Designing a minibinder against DSC1

This site asks a binder to cover greasy side chains, satisfy backbone hydrogen-bonding groups and accommodate nearby charges, all at once. The target is the disease resistance-like protein DSC1 from flowering plants, possibly just one domain of it. All structures and binding effects here are computed, not measured.

Target sequence: MIGIYGLGGIGKTTIAKAVYNRIFRQFKGSCFLANVRECAGQFNGLCQLQEQLLFELLGIKNLKIGSADRGMNLIKERLHSKRVLIVLDDVDQLSQLNTLAGNRDWFGPGSRIIITTRDEHLLKGPKVDERYMAKELNHKESL

Starting binder, 71 residues: MSLTEEEVKKEAEEYKKILEEAAKKLKKNGKFTLEMIILIPTDDPDEIFIPRYIINEDGVKMTMALLERLQ

Co-folded model of the target and the binder:
């Protein structure tokens, strides 16, 4: 019962925040979405994350997103020219990434998407989704 | 910002150093493991570089992957 040391979610958030806090000033907007896995599992959770993302990046307060597809289109439409930093903390499904930050052209040049996940399972295969193939780059030759 | 592969590698090493500092501060709290992935697009619209970091109480290991668009 005394497994309080090394609280995984808190430790992950701390480490993800370290990068975020060091670099966020280089961007026109920045957003840290904490605990994506937990939030996405709640009723209408992906839409609420999309609303938070648009609020933090653009100040849009009264937006109600009725479906994740509408949220994706709105993110793409509103952010395509803005250089942003987005942190997606504790992602556990590729669909969460695709819903919140699904394509490089959703955001302006120089944008950065940071994703944290538990254990080594996200993006492990050579085929990431239907649109992309992952290729490992070898560092051994530079030794 | 228009990036070459070498500039991506340099940026990825900067992130690694930040993560190493953070991991040291968390070491006292026991065992942990985290994967962090950063999506770095280049000037090639079909390519995204992905530094991947495995962070635990022993430190940070980095690998690099390239996402290539399938069309």
């Amino acid at each position: 019962m005394i497994g309080i040391y090394g609280l995984g979610g808190i430790g992950k958030t701390t480490i993800a925040k370290a990068v975020y806090n060091r670099i966020f000033r280089q961007f026109k907007g920045s957003c840290f979405l904490a605990n994506v896995r937990e939030c996405a599992g709640q009723f209408n959770g992906l839409c609420q994350l999309q609303e938070q993302l648009l609020f933090e990046l653009l100040g849009i307060k009264n937006l109600k997103i009725g479906s994740a597809d509408r949220g994706m289109n709105l993110i793409k439409e509103r952010l395509h020219s803005k250089r942003v930093l987005i942190v997606l903390d504790d992602v556990d499904q590729l669909s969460q990434l695709n819903t919140l930050a699904g394509n490089r052209d959703w955001f302006g040049p120089g944008s950065r998407i940071i994703i944290t996940t538990r254990d080594e399972h996200l993006l492990k295969g050579p085929k990431v989704d239907e649109r992309y193939m992952a290729k490992e780059l070898n560092h051994k030759e530079s030794l | 910002m228009s990036l070459t592969e070498e500039e991506v590698k340099k940026e990825a090493e900067e992130y690694k150093k930040i993560l190493e500092e953070a991991a040291k501060k968390l070491k006292k709290n026991g065992k942990f493991t985290l994967e962090m992935i950063i999506l770095i697009p280049t000037d090639d619209p079909d390519e995204i570089f992905i530094p991947r970091y495995i962070i635990n109480e022993d430190g940070v290991k980095m690998t690099m992957a390239l996402l290539e668009r399938l069309q």

In the starting model, the binder's helix lies against the target's I15, V19 and R22. Its first strand pairs with target I113 to T117, and its third with target R131 to L137. Every mutation below is in the binder, made on the best design so far.

1. Q: What does F32T/P41S/R52E/R69F do to the starting design? A: It brings a predicted loss. T32 gives up phenylalanine's contact with target I15, while S41 trades contact with target R104 for a hydrogen bond to the target's G110 backbone. E52 and F69 forfeit hydrogen bonds to target L123 and Y132, respectively. The binder shifts, and no single mutation can be blamed.

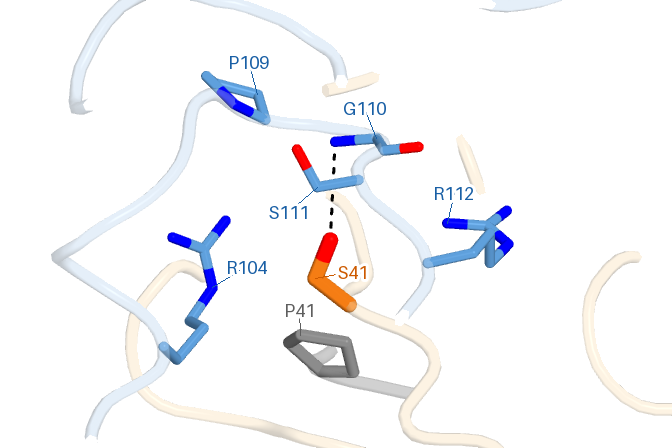
P41S, with the old side chain gray, the new one orange and target residues including R104 and G110 blue. Here and below, any dashes link polar atoms that lie close in one sampled model; some don't hold up in repeat predictions, and the text doesn't count them.

2. Q: How does Y15L/I48A fare? A: The predicted loss is large, and the binder cannot be placed reliably. Y15 rested against target V19 and I23, and I48 against target R104 and Y132. Smaller side chains may leave both patches poorly covered.

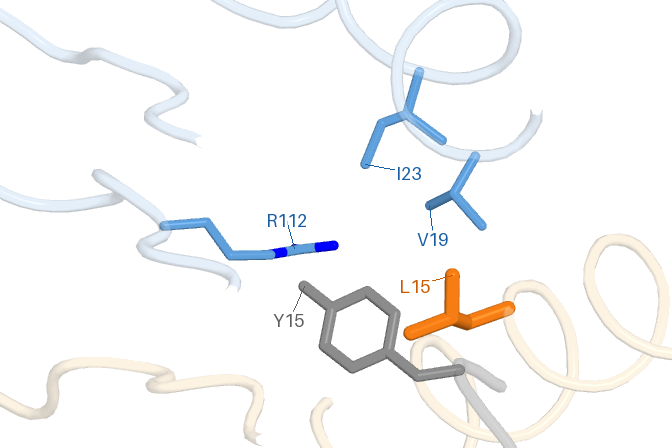
Y15L beside target V19, I23 and R112.

3. Q: What follows from L19F/E35D? A: It is predicted to destabilize the complex strongly. F19 adds target I15 to leucine's contact with target V19, and D35 stays paired with target T117. However, binder M36 loses target V19 and I114, perhaps crowded by the new ring, and binder R52 loses its hydrogen bond to target L123.

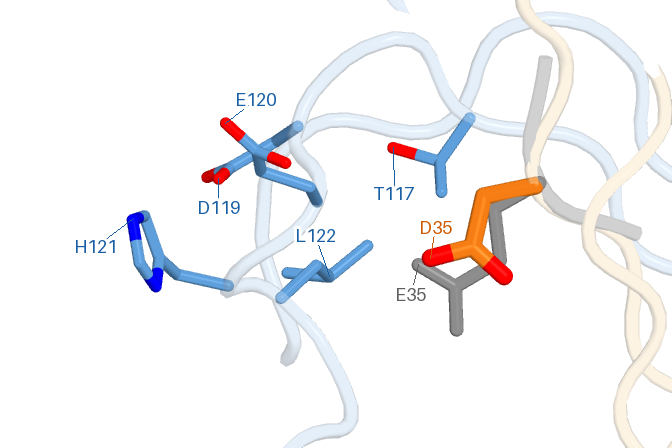
E35D near target T117, D119 and E120.

4. Q: What about E11D/I18Y/L26K/R52M? A: A large predicted loss results, with no dependable pose. Shortening E11 may strain its salt bridge to target R112, and tyrosine may be too bulky where I18 met target A18, V19 and R22. K26 brings charge to where leucine covered target I15, and M52 lacks arginine's hydrogen-bonding group.

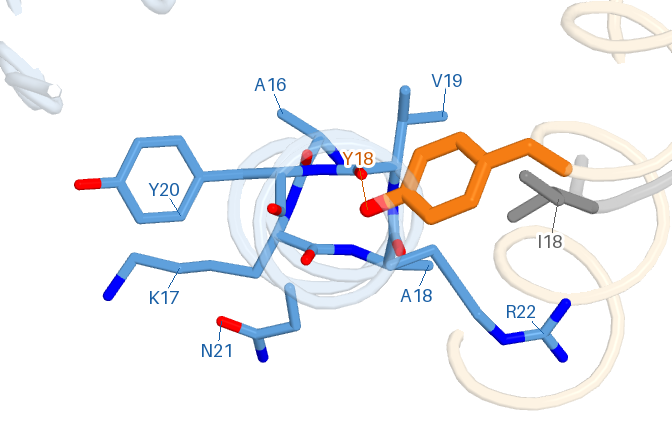
I18Y overlaid on the earlier pose, near target A18, V19 and R22.

5. Q: Where does L39M/R52K/L67V/R69E lead? A: To a predicted loss. M39 keeps target I113 but loses I115, K52 lets go of target L123, and the shorter V67 no longer reaches target V128, Y132 or A134. E69 hydrogen-bonds to target N103 instead of Y132. The binder moves, breaking the backbone pairing of its M64 with target L137.

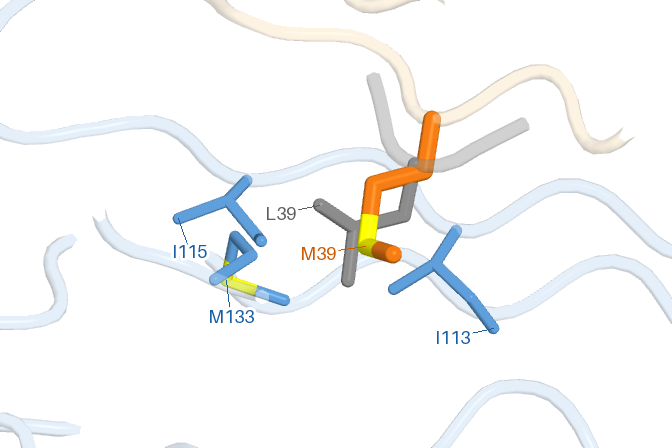
L39M with target I113, I115 and M133.

6. Q: What is the effect of E11W/I38V? A: The pair is predicted to destabilize the complex greatly. W11 still touches target R112 but cannot form glutamate's salt bridge. V38 meets target I2 instead of I114, and binder M36 loses target I15 and A16. Both lost charge pairing and looser packing could contribute.

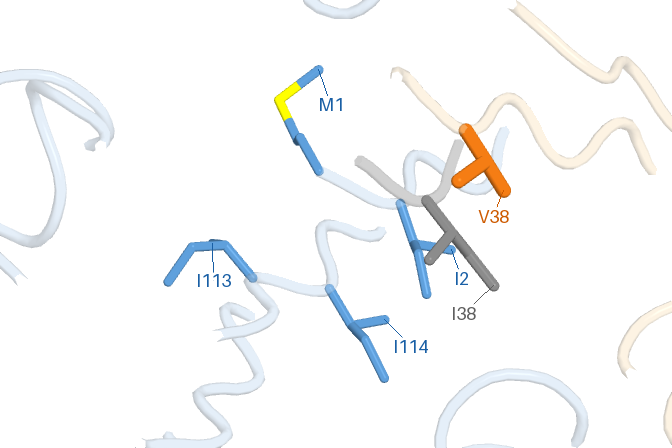
I38V near target I2, I113 and I114.

7. Q: How does L3F/A22M/E35Q/P41E compare? A: It gives a large predicted loss and an uncertain placement. A22 sat against target I15, where methionine may not fit. L3 only grazed target R112, E35 paired with target T117, and P41 touched target R104; what their replacements do is unresolved.

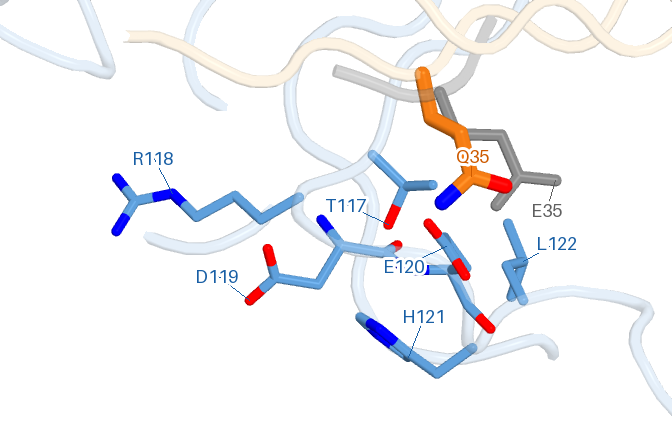
E35Q overlaid on the earlier pose, near target T117, D119 and E120.

8. Q: What happens with M36H/E47W/I50Y/L70F? A: The predicted loss is steep, leaving no trustworthy pose. M36 nestled among target I15, A16, V19, I114 and T116, a largely nonpolar pocket that probably suits polar histidine poorly. The other mutations add bulky rings where E47 met target R104, L70 met target R131 to M133, and I50 had no lasting contact.

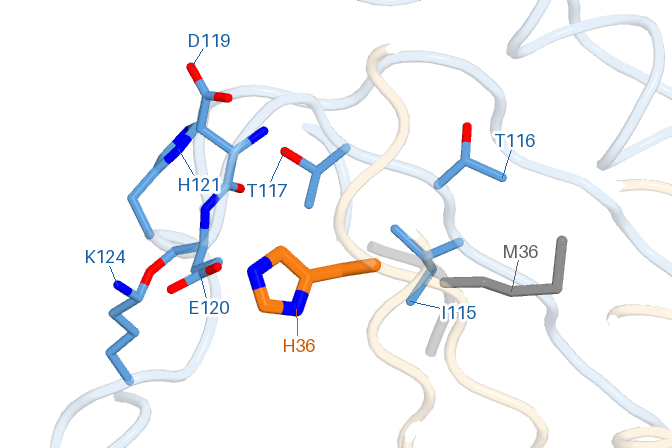
M36H overlaid on the earlier pose, near target I115, T116 and T117.

9. Q: What does M64I/E68R do? A: Predicted binding is essentially unchanged, so the starting design stays. I64 and R68 preserve the pairing with target L137 and M133, respectively. These hydrogen bonds use the backbone, which may explain why different side chains are tolerated.

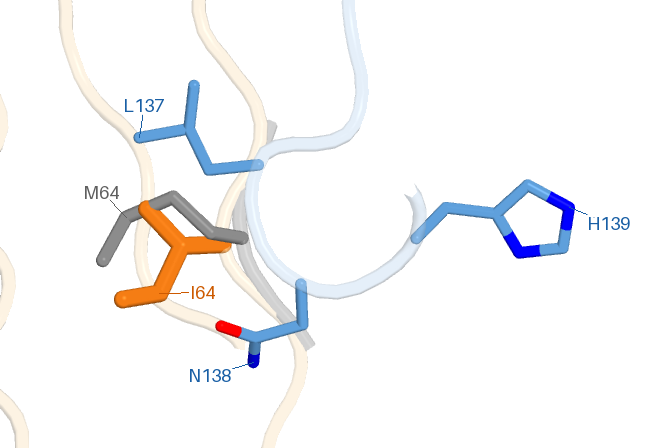
M64I beside target L137, N138 and H139.

10. Q: How does P41F/L70K fare? A: It brings a large predicted gain and becomes the best design so far. Proline touched only target R104, whereas F41 also reaches target F107, S111 and I113 and makes backbone hydrogen bonds to target G110, S111 and R112. Phenylalanine supplies both a broad nonpolar ring and the backbone NH that proline lacks. K70 retains leucine's contacts with target R131 to M133, so F41 is the likelier cause, though it is not tested alone.

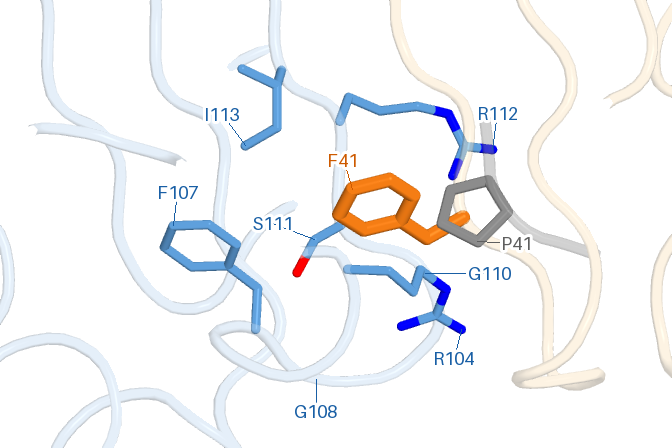
P41F among target R104, F107, S111 and I113.

11. Q: With F41 and K70 carried forward, what does L3D/Y15R do? A: It is predicted to destabilize the complex severely, and the pose becomes unreliable. L3 had little contact to lose, but R15 puts a charge where tyrosine covered target V19 and I23. Together with variant 2, this suggests that the patch prefers an aromatic ring, although neither variant isolates it.

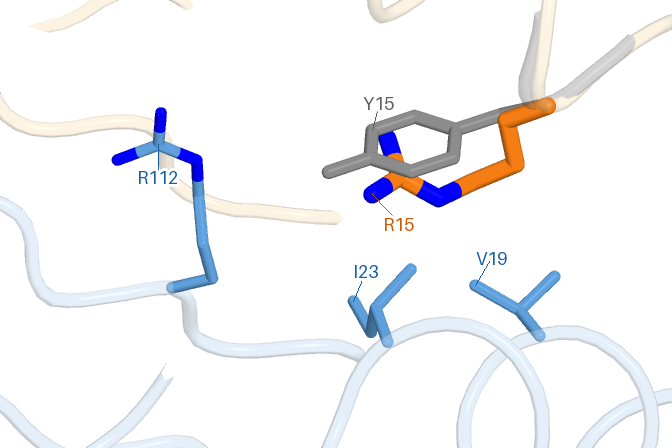
Y15R overlaid on the earlier pose, beside target V19, I23 and R112.

12. Q: What comes of E11V/K16H/I18A/A22T? A: A large predicted loss, without a credible pose. V11 cannot form the salt bridge to target R112, A18 offers less surface than isoleucine to target V19 and R22, and branched T22 may crowd target I15. K16 had no persistent target contact.

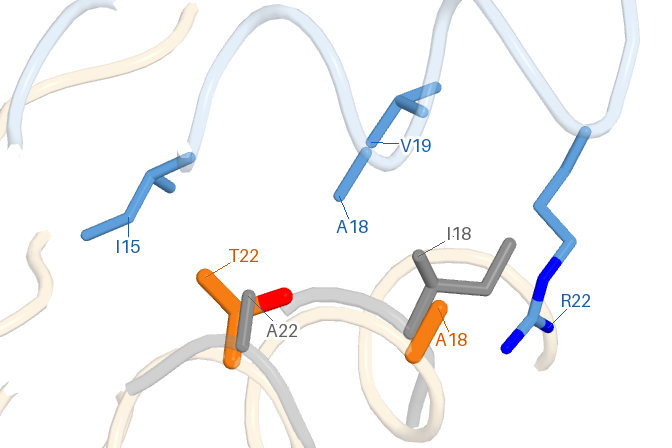
I18A and A22T overlaid on the earlier pose, facing target I15, A18, V19 and R22.

13. Q: How does K16E/N29Y/L34A/L66F perform? A: The predicted loss is large, and the binder's position is left in doubt. Alanine removes most of the side chain with which L34 met target K12, I15 and T116. F66 may crowd target L137, which leucine touched. K16 and N29 made little or no contact, so their role is unclear.

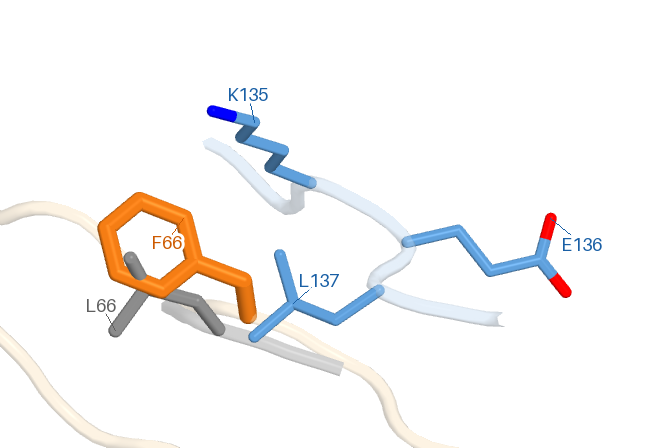
L66F overlaid on the earlier pose, near target K135, E136 and L137.

14. Q: What is the result of E5M/F41Y/R52E/R69I? A: Predicted binding holds about level, and variant 10 remains the best design so far. Y41 reproduces phenylalanine's contacts, suggesting that either ring fits. The binder shifts: M5 leaves target L137, E52 moves from target L123 to K124, and I69 from target Y132 to R104. Both arginines therefore seem replaceable in this setting.

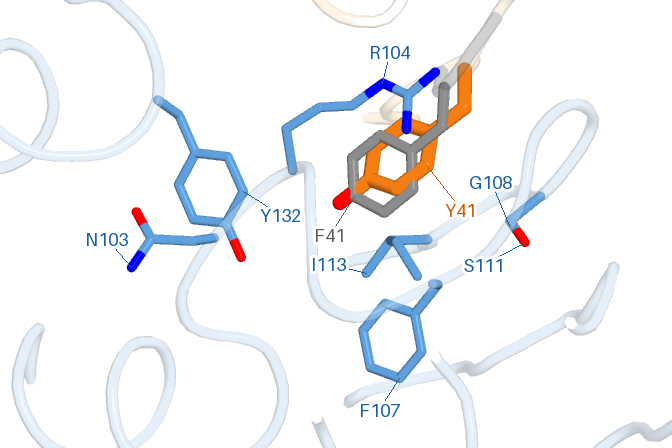
F41Y among target R104, F107, S111 and I113.

15. Q: What does E35Y/I37V/M64I/K70N do? A: It is predicted to stabilize the complex and is carried forward. Y35 keeps the pairing with target T117 and extends across target R118, D119, E120 and L123, while removing a negative charge near acidic residues. V37 and I64 preserve their predecessors' contacts, and N70 keeps only the backbone bond to target R131. Y35 plausibly outweighs a few contacts lost elsewhere, but the gain belongs to the set.

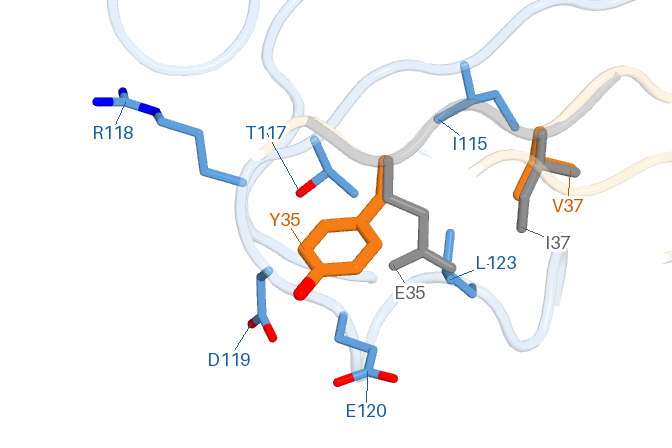
E35Y and I37V along target I115, T117, E120 and L123.

16. Q: How does E13P/E21R/L34F/R69F compare? A: It gives a large predicted loss. R21 turns a salt bridge with target R22 into a like-charge encounter, and P13, away from the target, may kink the binder's helix. F34 loses target T116, F69 swaps target R131 and Y132 for K135, and the whole binder shifts.

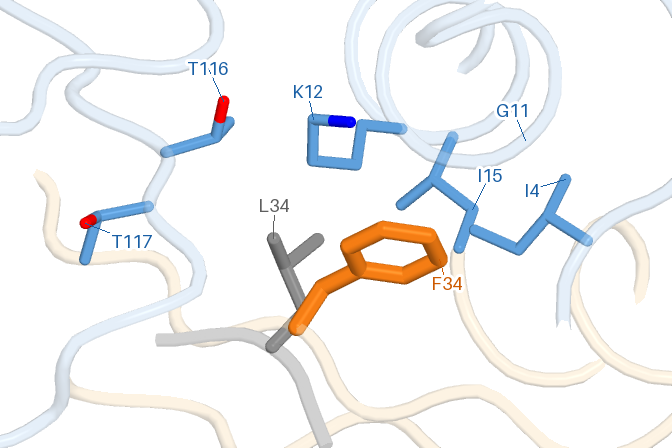
L34F near target K12, I15 and T116.

The overall best is variant 15, with a confidently modelled interface and a large predicted gain over the start. It carries E35Y/I37V/P41F/M64I/L70N.

Final sequence: MSLTEEEVKKEAEEYKKILEEAAKKLKKNGKFTLYMVILIFTDDPDEIFIPRYIINEDGVKMTIALLERNQ

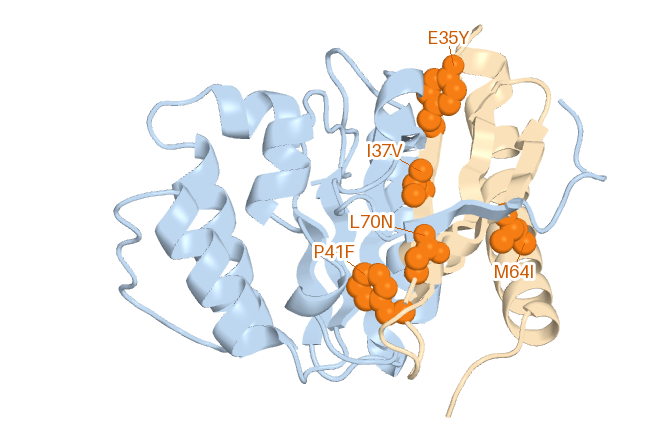
The final complex, with the target pale blue, the binder pale orange and side chains that differ from the start as orange spheres.

The predictions favor a binder that pairs its backbone with both target segments, I113 to T117 and R131 to L137. They favor aromatic rings at binder position 41, against target R104, F107 and I113, and at position 35, across target T117 to E120. Binder Y15, I18, L19, L26, L34, M36 and I38 supply nonpolar cover around target I15, V19 and I114, with a small A22 among them. Acidic binder residues E11 and E21 complement target R112 and R22.

Binder positions 64, 68 and 70 appear tolerant, probably because they pair through the backbone. Since mutations always come in groups, the cautions are inferences: avoid shrinking, enlarging or charging the closely fitted nonpolar residues, removing the acidic partners of those target arginines, or putting proline in the helix.